# Reading a minibinder's interface with a head decoration protein

The target is a head decoration protein from Pseudomonadaceae.

Target sequence: MSNPERKSYLPTQLSAGDFPIVMDTGVIAAGQKLARGAVLGQVTASGEFLLCKAAAEDGSQKPTAILDQDVDTTDGAKSVPIRLTGQVLGSQLTLGEGLSLAAAKAALRPLCLFIR

Starting binder sequence: SKAEIDAALRRPDMLERMAEKFLGQLEEAIRNGSDGREVEHNREMAEEVRMALRERRAAKRKLRAARAQ

The predicted pose of the binder on its target:
């Protein structure tokens, strides 16, 4: 498909576009109330996601995904959309205790989740 | 096909291929860009993607070294 008759070059036509967004369903562990944009880590043993906190020792201290929907798991774990790749705005993120934006950016970059 | 794309996204090598493809698109846009903030934006994004690729390669090398004893 081509569009050869464009009379001006718009940024979206000359830009590379955005990195493809890959979404999946993630199980958010019980006991959390999180907003869309929360930076998540995955517990190694269970595969469930927690708000990423730097002091965790269960694997969830490593940022791996971003929550794509508000969720309240006070009454038990829930499956919700999570973002695995793409570009996100740093100003829209929620960072757990001890996690800096710079650390989240560095950890998510090799997963092709780019914080802008 | 969509089914092939879905299967590829579940494999770590294909994430690397996606990044390489995107980097090529950014580099082309930089070469073809006339000026301004769009070219600068694309350069910044290209550097992020290059860092991602380097980090993945370094992680693979570090893992191989650790397993080799």
């Amino acid at each position: 498909m081509s569009n050869p008759e464009r009379k001006s070059y718009l940024p979206t036509q000359l830009s590379a576009g955005d990195f493809p967004i890959v979404m999946d369903t993630g199980v958010i562990a019980a006991g959390q109330k999180l907003a869309r944009g929360a930076v998540l880590g995955q517990v190694t043993a269970s595969g469930e996601f927690l708000l990423c906190k730097a002091a965790a020792e269960d694997g969830s201290q490593k940022p791996t995904a971003i929550l794509d929907q508000d969720v309240d798991t006070t009454d038990g774990a829930k499956s919700v959309p999570i973002r695995l790749t793409g570009q996100v705005l740093g100003s829209q993120l929620t960072l757990g205790e001890g996690l800096s934006l710079a650390a989240a950016k560095a950890a998510l970059r090799p997963l092709c989740l780019f914080i802008r | 096909s969509k089914a092939e794309i879905d299967a590829a996204l579940r494999r770590p090598d294909m994430l690397e291929r996606m990044a390489e493809k995107f980097l090529g698109q950014l580099e082309e846009a930089i070469r073809n860009g006339s000026d301004g903030r769009e070219v600068e934006h694309n350069r910044e994004m290209a550097e992020e993607v290059r860092m991602a690729l380097r980090e993945r390669r370094a992680a693979k090398r570090k893992l191989r070294a650790a397993r080799a004893q």

All structures and binding outcomes here are computed predictions, with no laboratory measurement behind them.

## Helix 2 beside target R109

Binder E55, on helix 2, forms a salt bridge with target R109 and rests against target P110. What does E55D do to the predicted strength of the complex?

It weakens it relative to the baseline, meaning the best design so far, which here is the starting binder. D55 keeps both the salt bridge and the packing, so lost contacts do not explain the result. Aspartate is one methylene shorter than glutamate and may reach the same partners less comfortably. E55 stays.

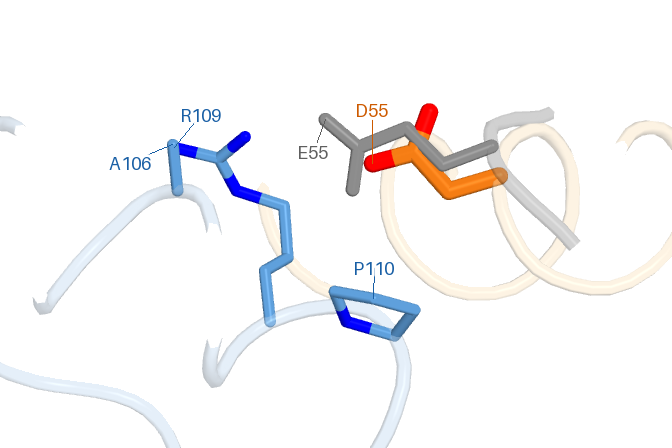
E55D beside target R109 and P110, with the old side chain gray, the new one orange and the target's residues blue. Each close-up shows one of several predicted models, with close polar atoms joined by dashes; the text follows the consensus of the predictions, so the two can differ.

Binder E48 makes salt bridges to target K105 and R109 and lies against target F114. Does E48W hurt or help the binder's predicted binding?

It hurts badly, and the variant has no dependable placement on the target. Tryptophan removes the negative charge facing these basic residues and adds a bulky ring system, either of which could unsettle the interface. The replacement is discarded.

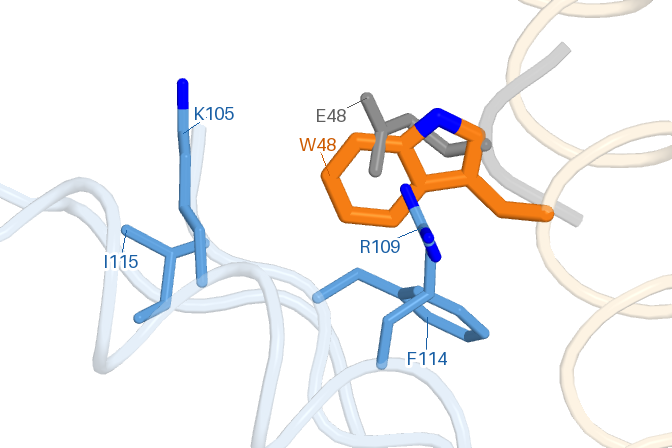
E48W near target K105, R109 and F114.

## The target's F19 loop and the binder's ends

On helix 1, binder F22 covers the target stretch from A16 to F19. On helix 2, binder M45 touches target Q87 and F114. Would F22H/M45F be expected to help or hurt the interaction?

It helps, and both replacements enter the baseline. H22 touches only target D18 and F19, while F45 keeps the methionine's partners and adds target F19. The binder shifts, bringing its M18 against target V22, but binder L26 leaves target A16 and binder E48 loses its bridge to target R109. An aromatic ring touching both target phenylalanines is a plausible source of the gain, though neither replacement can take the credit alone.

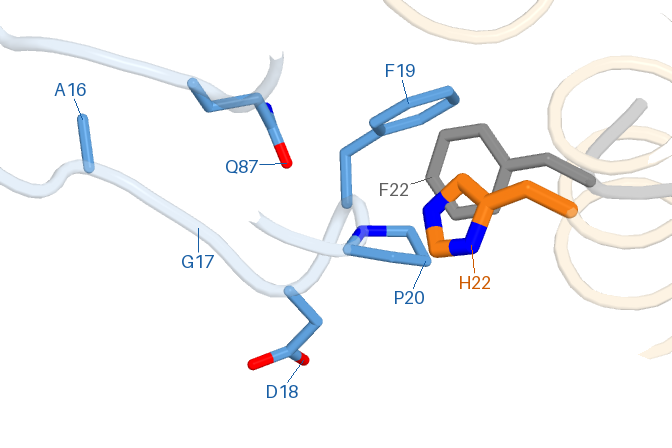
F22H beside the target stretch from A16 to P20 and target Q87.

Binder H22 now sits against target D18 and F19, and binder E48 pairs with target K105. What does H22F/E48D do to the modelled strength of the complex?

It weakens it, so the baseline stands. F22 touches the same residues as the histidine, and D48 keeps the bridge to target K105 while touching target F114. However, the binder moves, separating its M18 from target V22 and its F45 from target F19. That lost nonpolar packing may be the cost, but this step cannot show which replacement causes it.

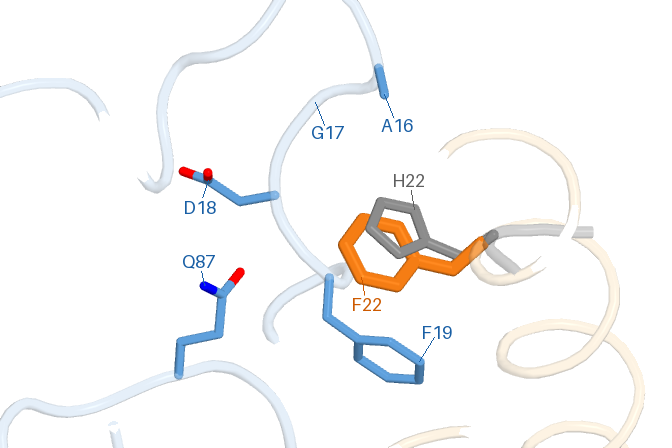
H22F near target D18 and F19, with the old binder laid onto the new pose.

Near the start of helix 1, binder E4 leans on target K62 and forms a salt bridge with it. Further along, binder A19 only grazes target F19 and C112. Does E4D/A19S hurt or help predicted binding?

It hurts severely, leaving no trustworthy model of the complex, and both replacements are dropped. The shorter acid may struggle to reach the lysine. Serine puts a hydroxyl in a largely nonpolar spot and is less favorable to a helix than alanine. Either or both could be responsible.

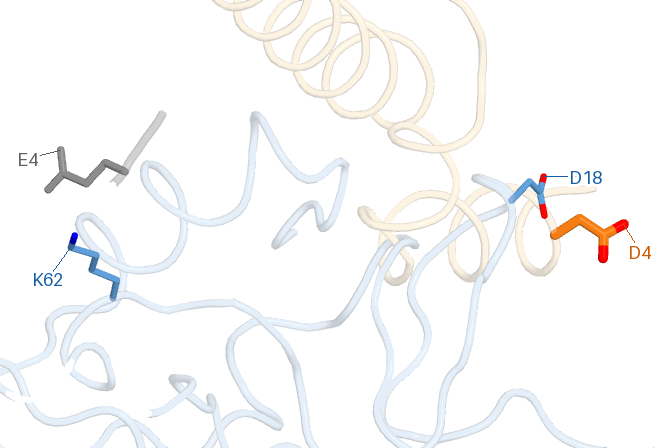
E4D near target K62 and D18, with the variant laid onto the earlier design's pose.

Binder A66, near the far end of helix 2, has no lasting contact with the target. Would A66L help or hurt the predicted interaction?

Neither, really. L66 also stays clear of the target, so its added nonpolar surface presumably has nothing there to bury itself against. The baseline keeps alanine.

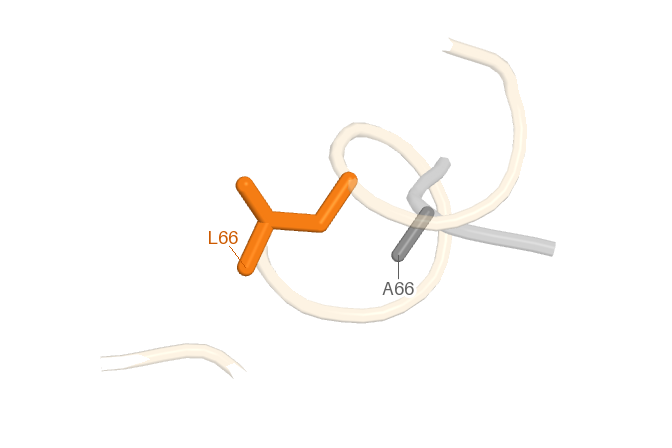
A66L, with no target residue close enough to be drawn.

Binder F45 lies against target F19, Q87 and F114. What does F45L do to the computed strength of the complex?

It weakens it, and F45 is retained. Leucine keeps those partners and adds target G17 and D18. Elsewhere, binder H22 donates a hydrogen bond to the backbone of target D18, binder E44 pairs with target R116, and binder V49 meets target F19. These gains do not explain the decline. A branched side chain may fit this spot less well, and a wider set of contacts need not mean a better design.

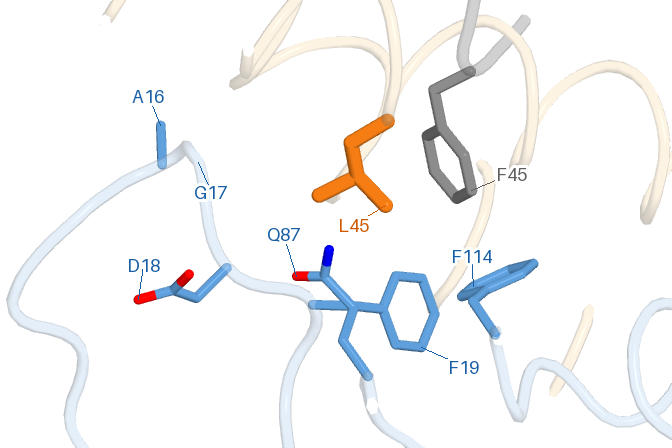
F45L among target G17, D18, F19, Q87 and F114.

## From target P110 to R116

Binder R56 rests on target P110 and hydrogen bonds to its backbone. Does R56K hurt or help the binder's modelled binding?

It hurts, and the baseline is unchanged. Lysine preserves the charge, the hydrogen bond and the packing, but the binder settles differently, with its L9 taking over from its M18 against target V22. The local contacts offer no explanation, so the cost may lie in that rearrangement.

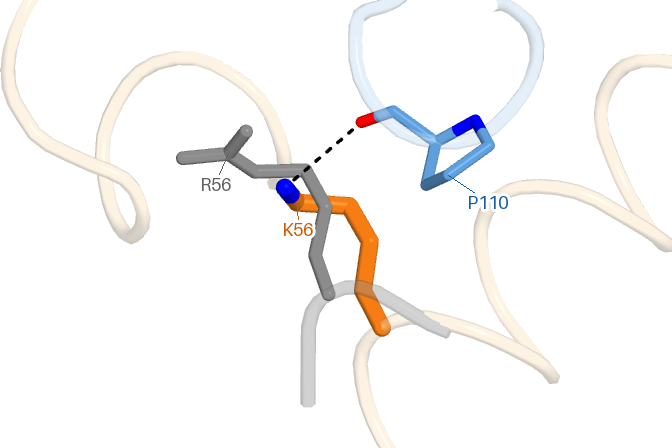
R56K beside target P110.

In the baseline, binder E48 still forms its salt bridge with target K105. Would E48P be expected to help or hurt the interaction?

It hurts, so glutamate stays. P48 touches target F114 but cannot pair with the lysine, and the binder shifts so that its L26 returns to target A16. Proline also lacks the backbone NH that a helix uses for hydrogen bonding. Taken together, the variants at position 48 suggest that a long, acidic side chain that sits easily in a helix suits this site.

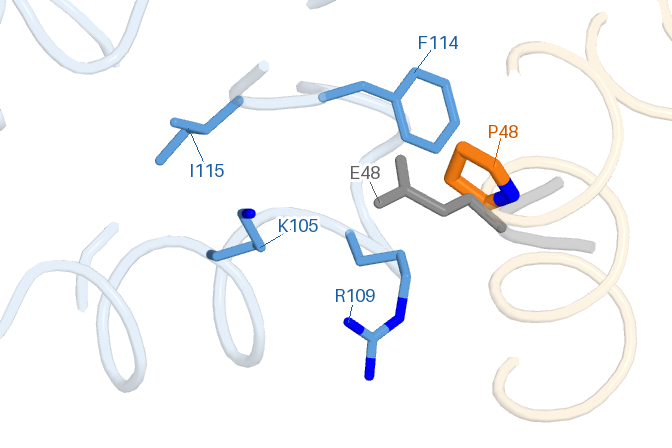
E48P near target K105, R109 and F114.

Binder H41, on helix 2, makes only glancing contact with target R116. What does H41D do to the predicted strength of the complex?

It strengthens it, and D41 joins H22 and F45 in the baseline. The aspartate forms a salt bridge with target R116, and binder E48 regains its bridge to target R109. A negative charge likely complements this basic part of the target better than a mostly neutral histidine does.

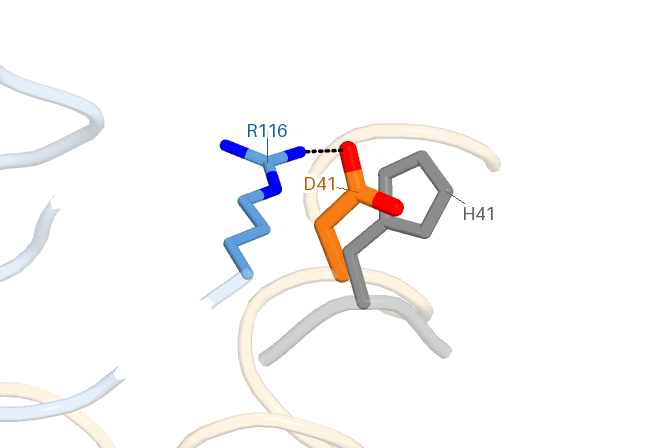
H41D beside target R116.

Binder V49 sits against target F114, while binder E55 pairs with target R109 and touches target P110. Does V49F/E55R hurt or help predicted binding?

It hurts greatly, and no reliable binding arrangement emerges. Arginine at position 55 would put a positive charge opposite target R109, and phenylalanine at position 49 may be too large for the space beside target F114. The two effects cannot be separated here, and neither replacement is kept.

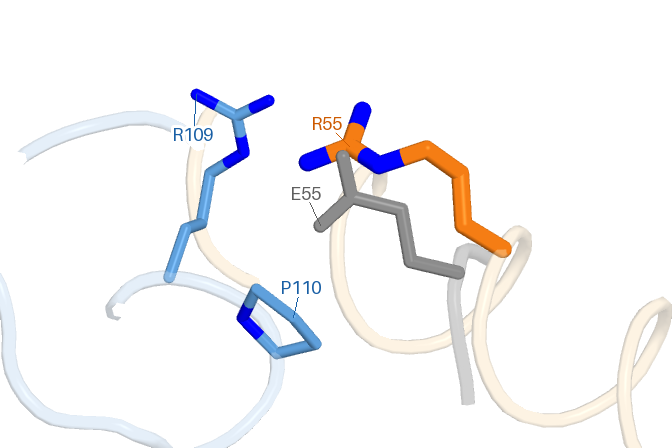
E55R near target R109 and P110, with the variant laid onto the earlier design's pose.

Binder R56 continues to lie against target P110, with a hydrogen bond to its backbone. Would R56I help or hurt the computed interaction?

It helps, and I56 is carried into the baseline. Isoleucine gives up the hydrogen bond and keeps the packing. Since lysine kept that bond and fared worse, the bond appears to matter less than the character of the side chain. A compact nonpolar group probably suits the proline ring better than a long, flexible cation, particularly with target R109 next door.

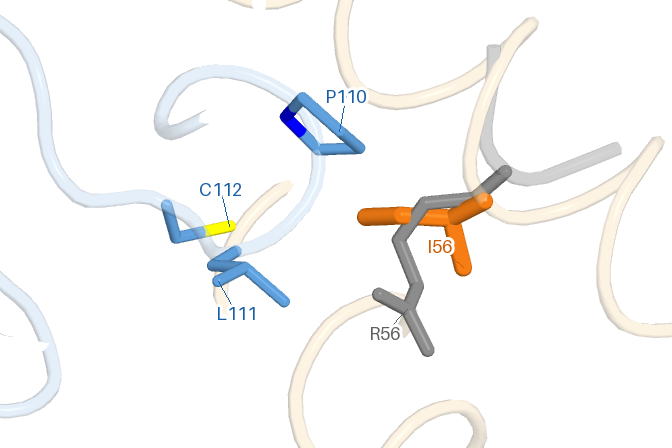
R56I beside target P110, L111 and C112.

Binder F45 remains in contact with target F19, Q87 and F114. What does F45Q do to the predicted strength of the complex?

Nothing notable, and the baseline keeps F45. Glutamine leaves both target phenylalanines, instead forming a hydrogen bond with target Q87 and resting against target R116. These new contacts may make up for the lost aromatic packing. Position 45 therefore does not seem to require a ring, and the result with leucine, on an earlier baseline, suggests that being nonpolar is not enough.

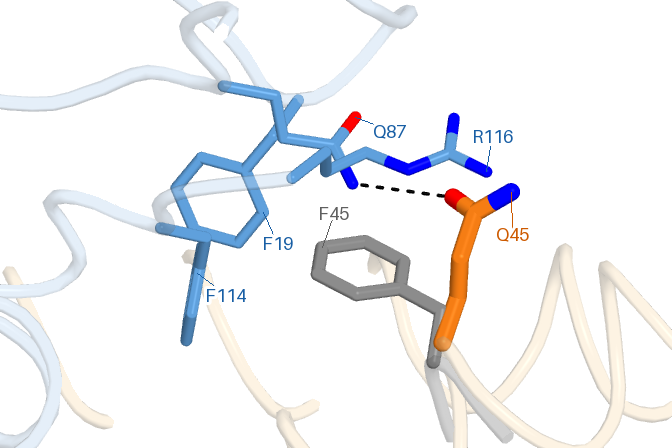
F45Q among target F19, Q87, F114 and R116.

## Beside target L84, P110 and F114

Binder R11, on helix 1, lies against target L84. Does R11K hurt or help the binder's modelled binding?

Neither. Lysine makes no persistent contact with the target, yet the design fares about the same, which suggests that the touch on target L84 contributes little. R11 stays.

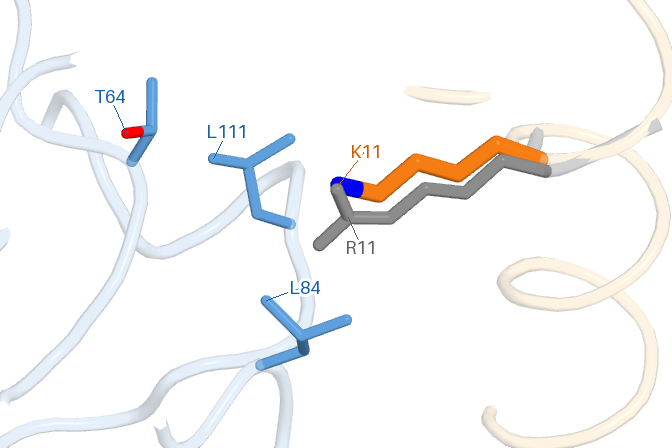
R11K near target T64, L84 and L111.

Binder I56 rests against target P110. Would I56L be expected to help or hurt the interaction?

It makes little difference, and I56 remains in the baseline. Leucine covers the same proline, although binder E48 loses its contact with target F114. The site seems to accept a medium-sized aliphatic side chain with either branching pattern.

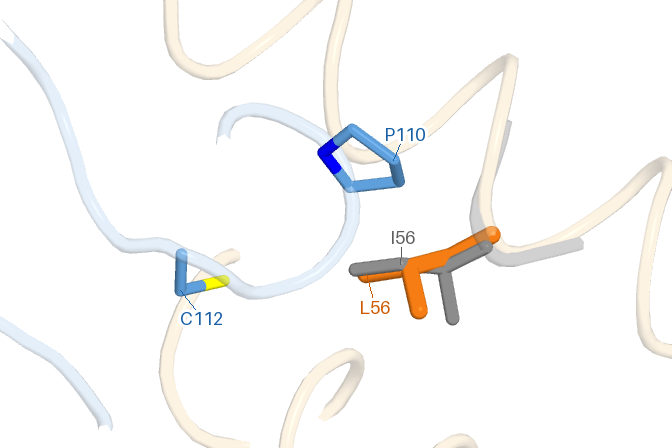
I56L beside target P110 and C112.

Binder A52 tucks against target R109 and F114. What does A52E do to the computed strength of the complex?

It weakens it sharply, and the binder no longer finds a convincing position on the target. Although an acid could in principle pair with target R109, the alanine appears to occupy a tight spot. Glutamate would probably crowd it and bury a charge against target F114. A52 is kept.

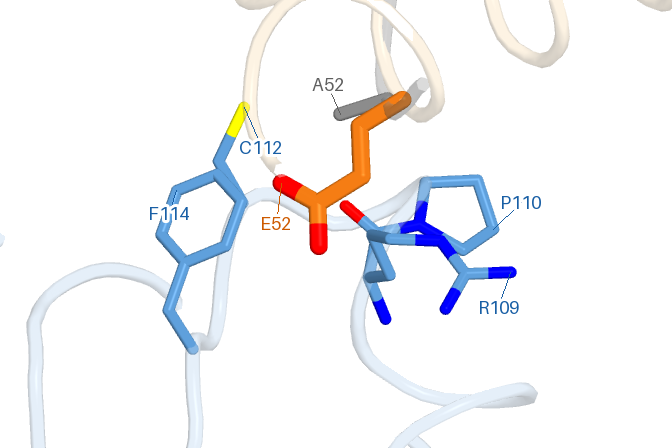
A52E near target R109, P110, C112 and F114, with the variant laid onto the earlier design's pose.

## What the target wants from a binder

The best design overall carries F22H/H41D/M45F/R56I. It is predicted to bind far better than the starting binder, and its interface is modelled with confidence.

Final binder sequence: SKAEIDAALRRPDMLERMAEKHLGQLEEAIRNGSDGREVEDNREFAEEVRMALREIRAAKRKLRAARAQ

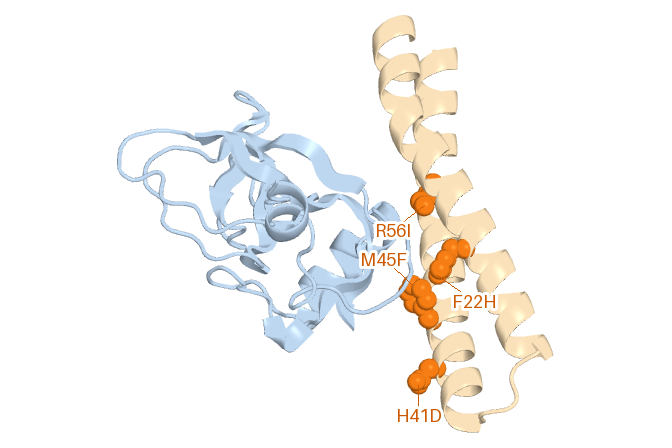
The whole final complex, with the target pale blue, the binder pale orange and the side chains that differ from the start shown as orange spheres.

The predictions favor a largely nonpolar center. On helix 1, binder L15 meets target L111 and C112, binder M18 covers target F19, P20, V22 and T85, and binder H22 lies against target D18 and F19. On helix 2, binder F45, V49 and A52 surround target F114, with binder M51 against target R109. Position 52 appears to need a small side chain. Position 45 does about equally well with phenylalanine or glutamine, and position 56 prefers isoleucine or leucine against target P110.

Around that center, the predictions favor acids facing the target's basic residues: glutamate at binder positions 48 and 55, and aspartate at 41. Of their salt bridges, only the one from binder E55 to target R109 shows in the final model, where binder E48 packs against target R109 and F114. The benefit of the other acids may thus owe something to general charge complementarity.

The predictions argue against tryptophan or proline at binder position 48, glutamate at 52, aspartate at 55, leucine at 45 and lysine at 56. H22F/E48D, E4D/A19S and V49F/E55R are unfavorable as pairs, with individual blame unresolved. The replacements tried at binder positions 11 and 66 matter little, so attention is better spent on the fit around target F19, P110 and F114 and on the charges beside them.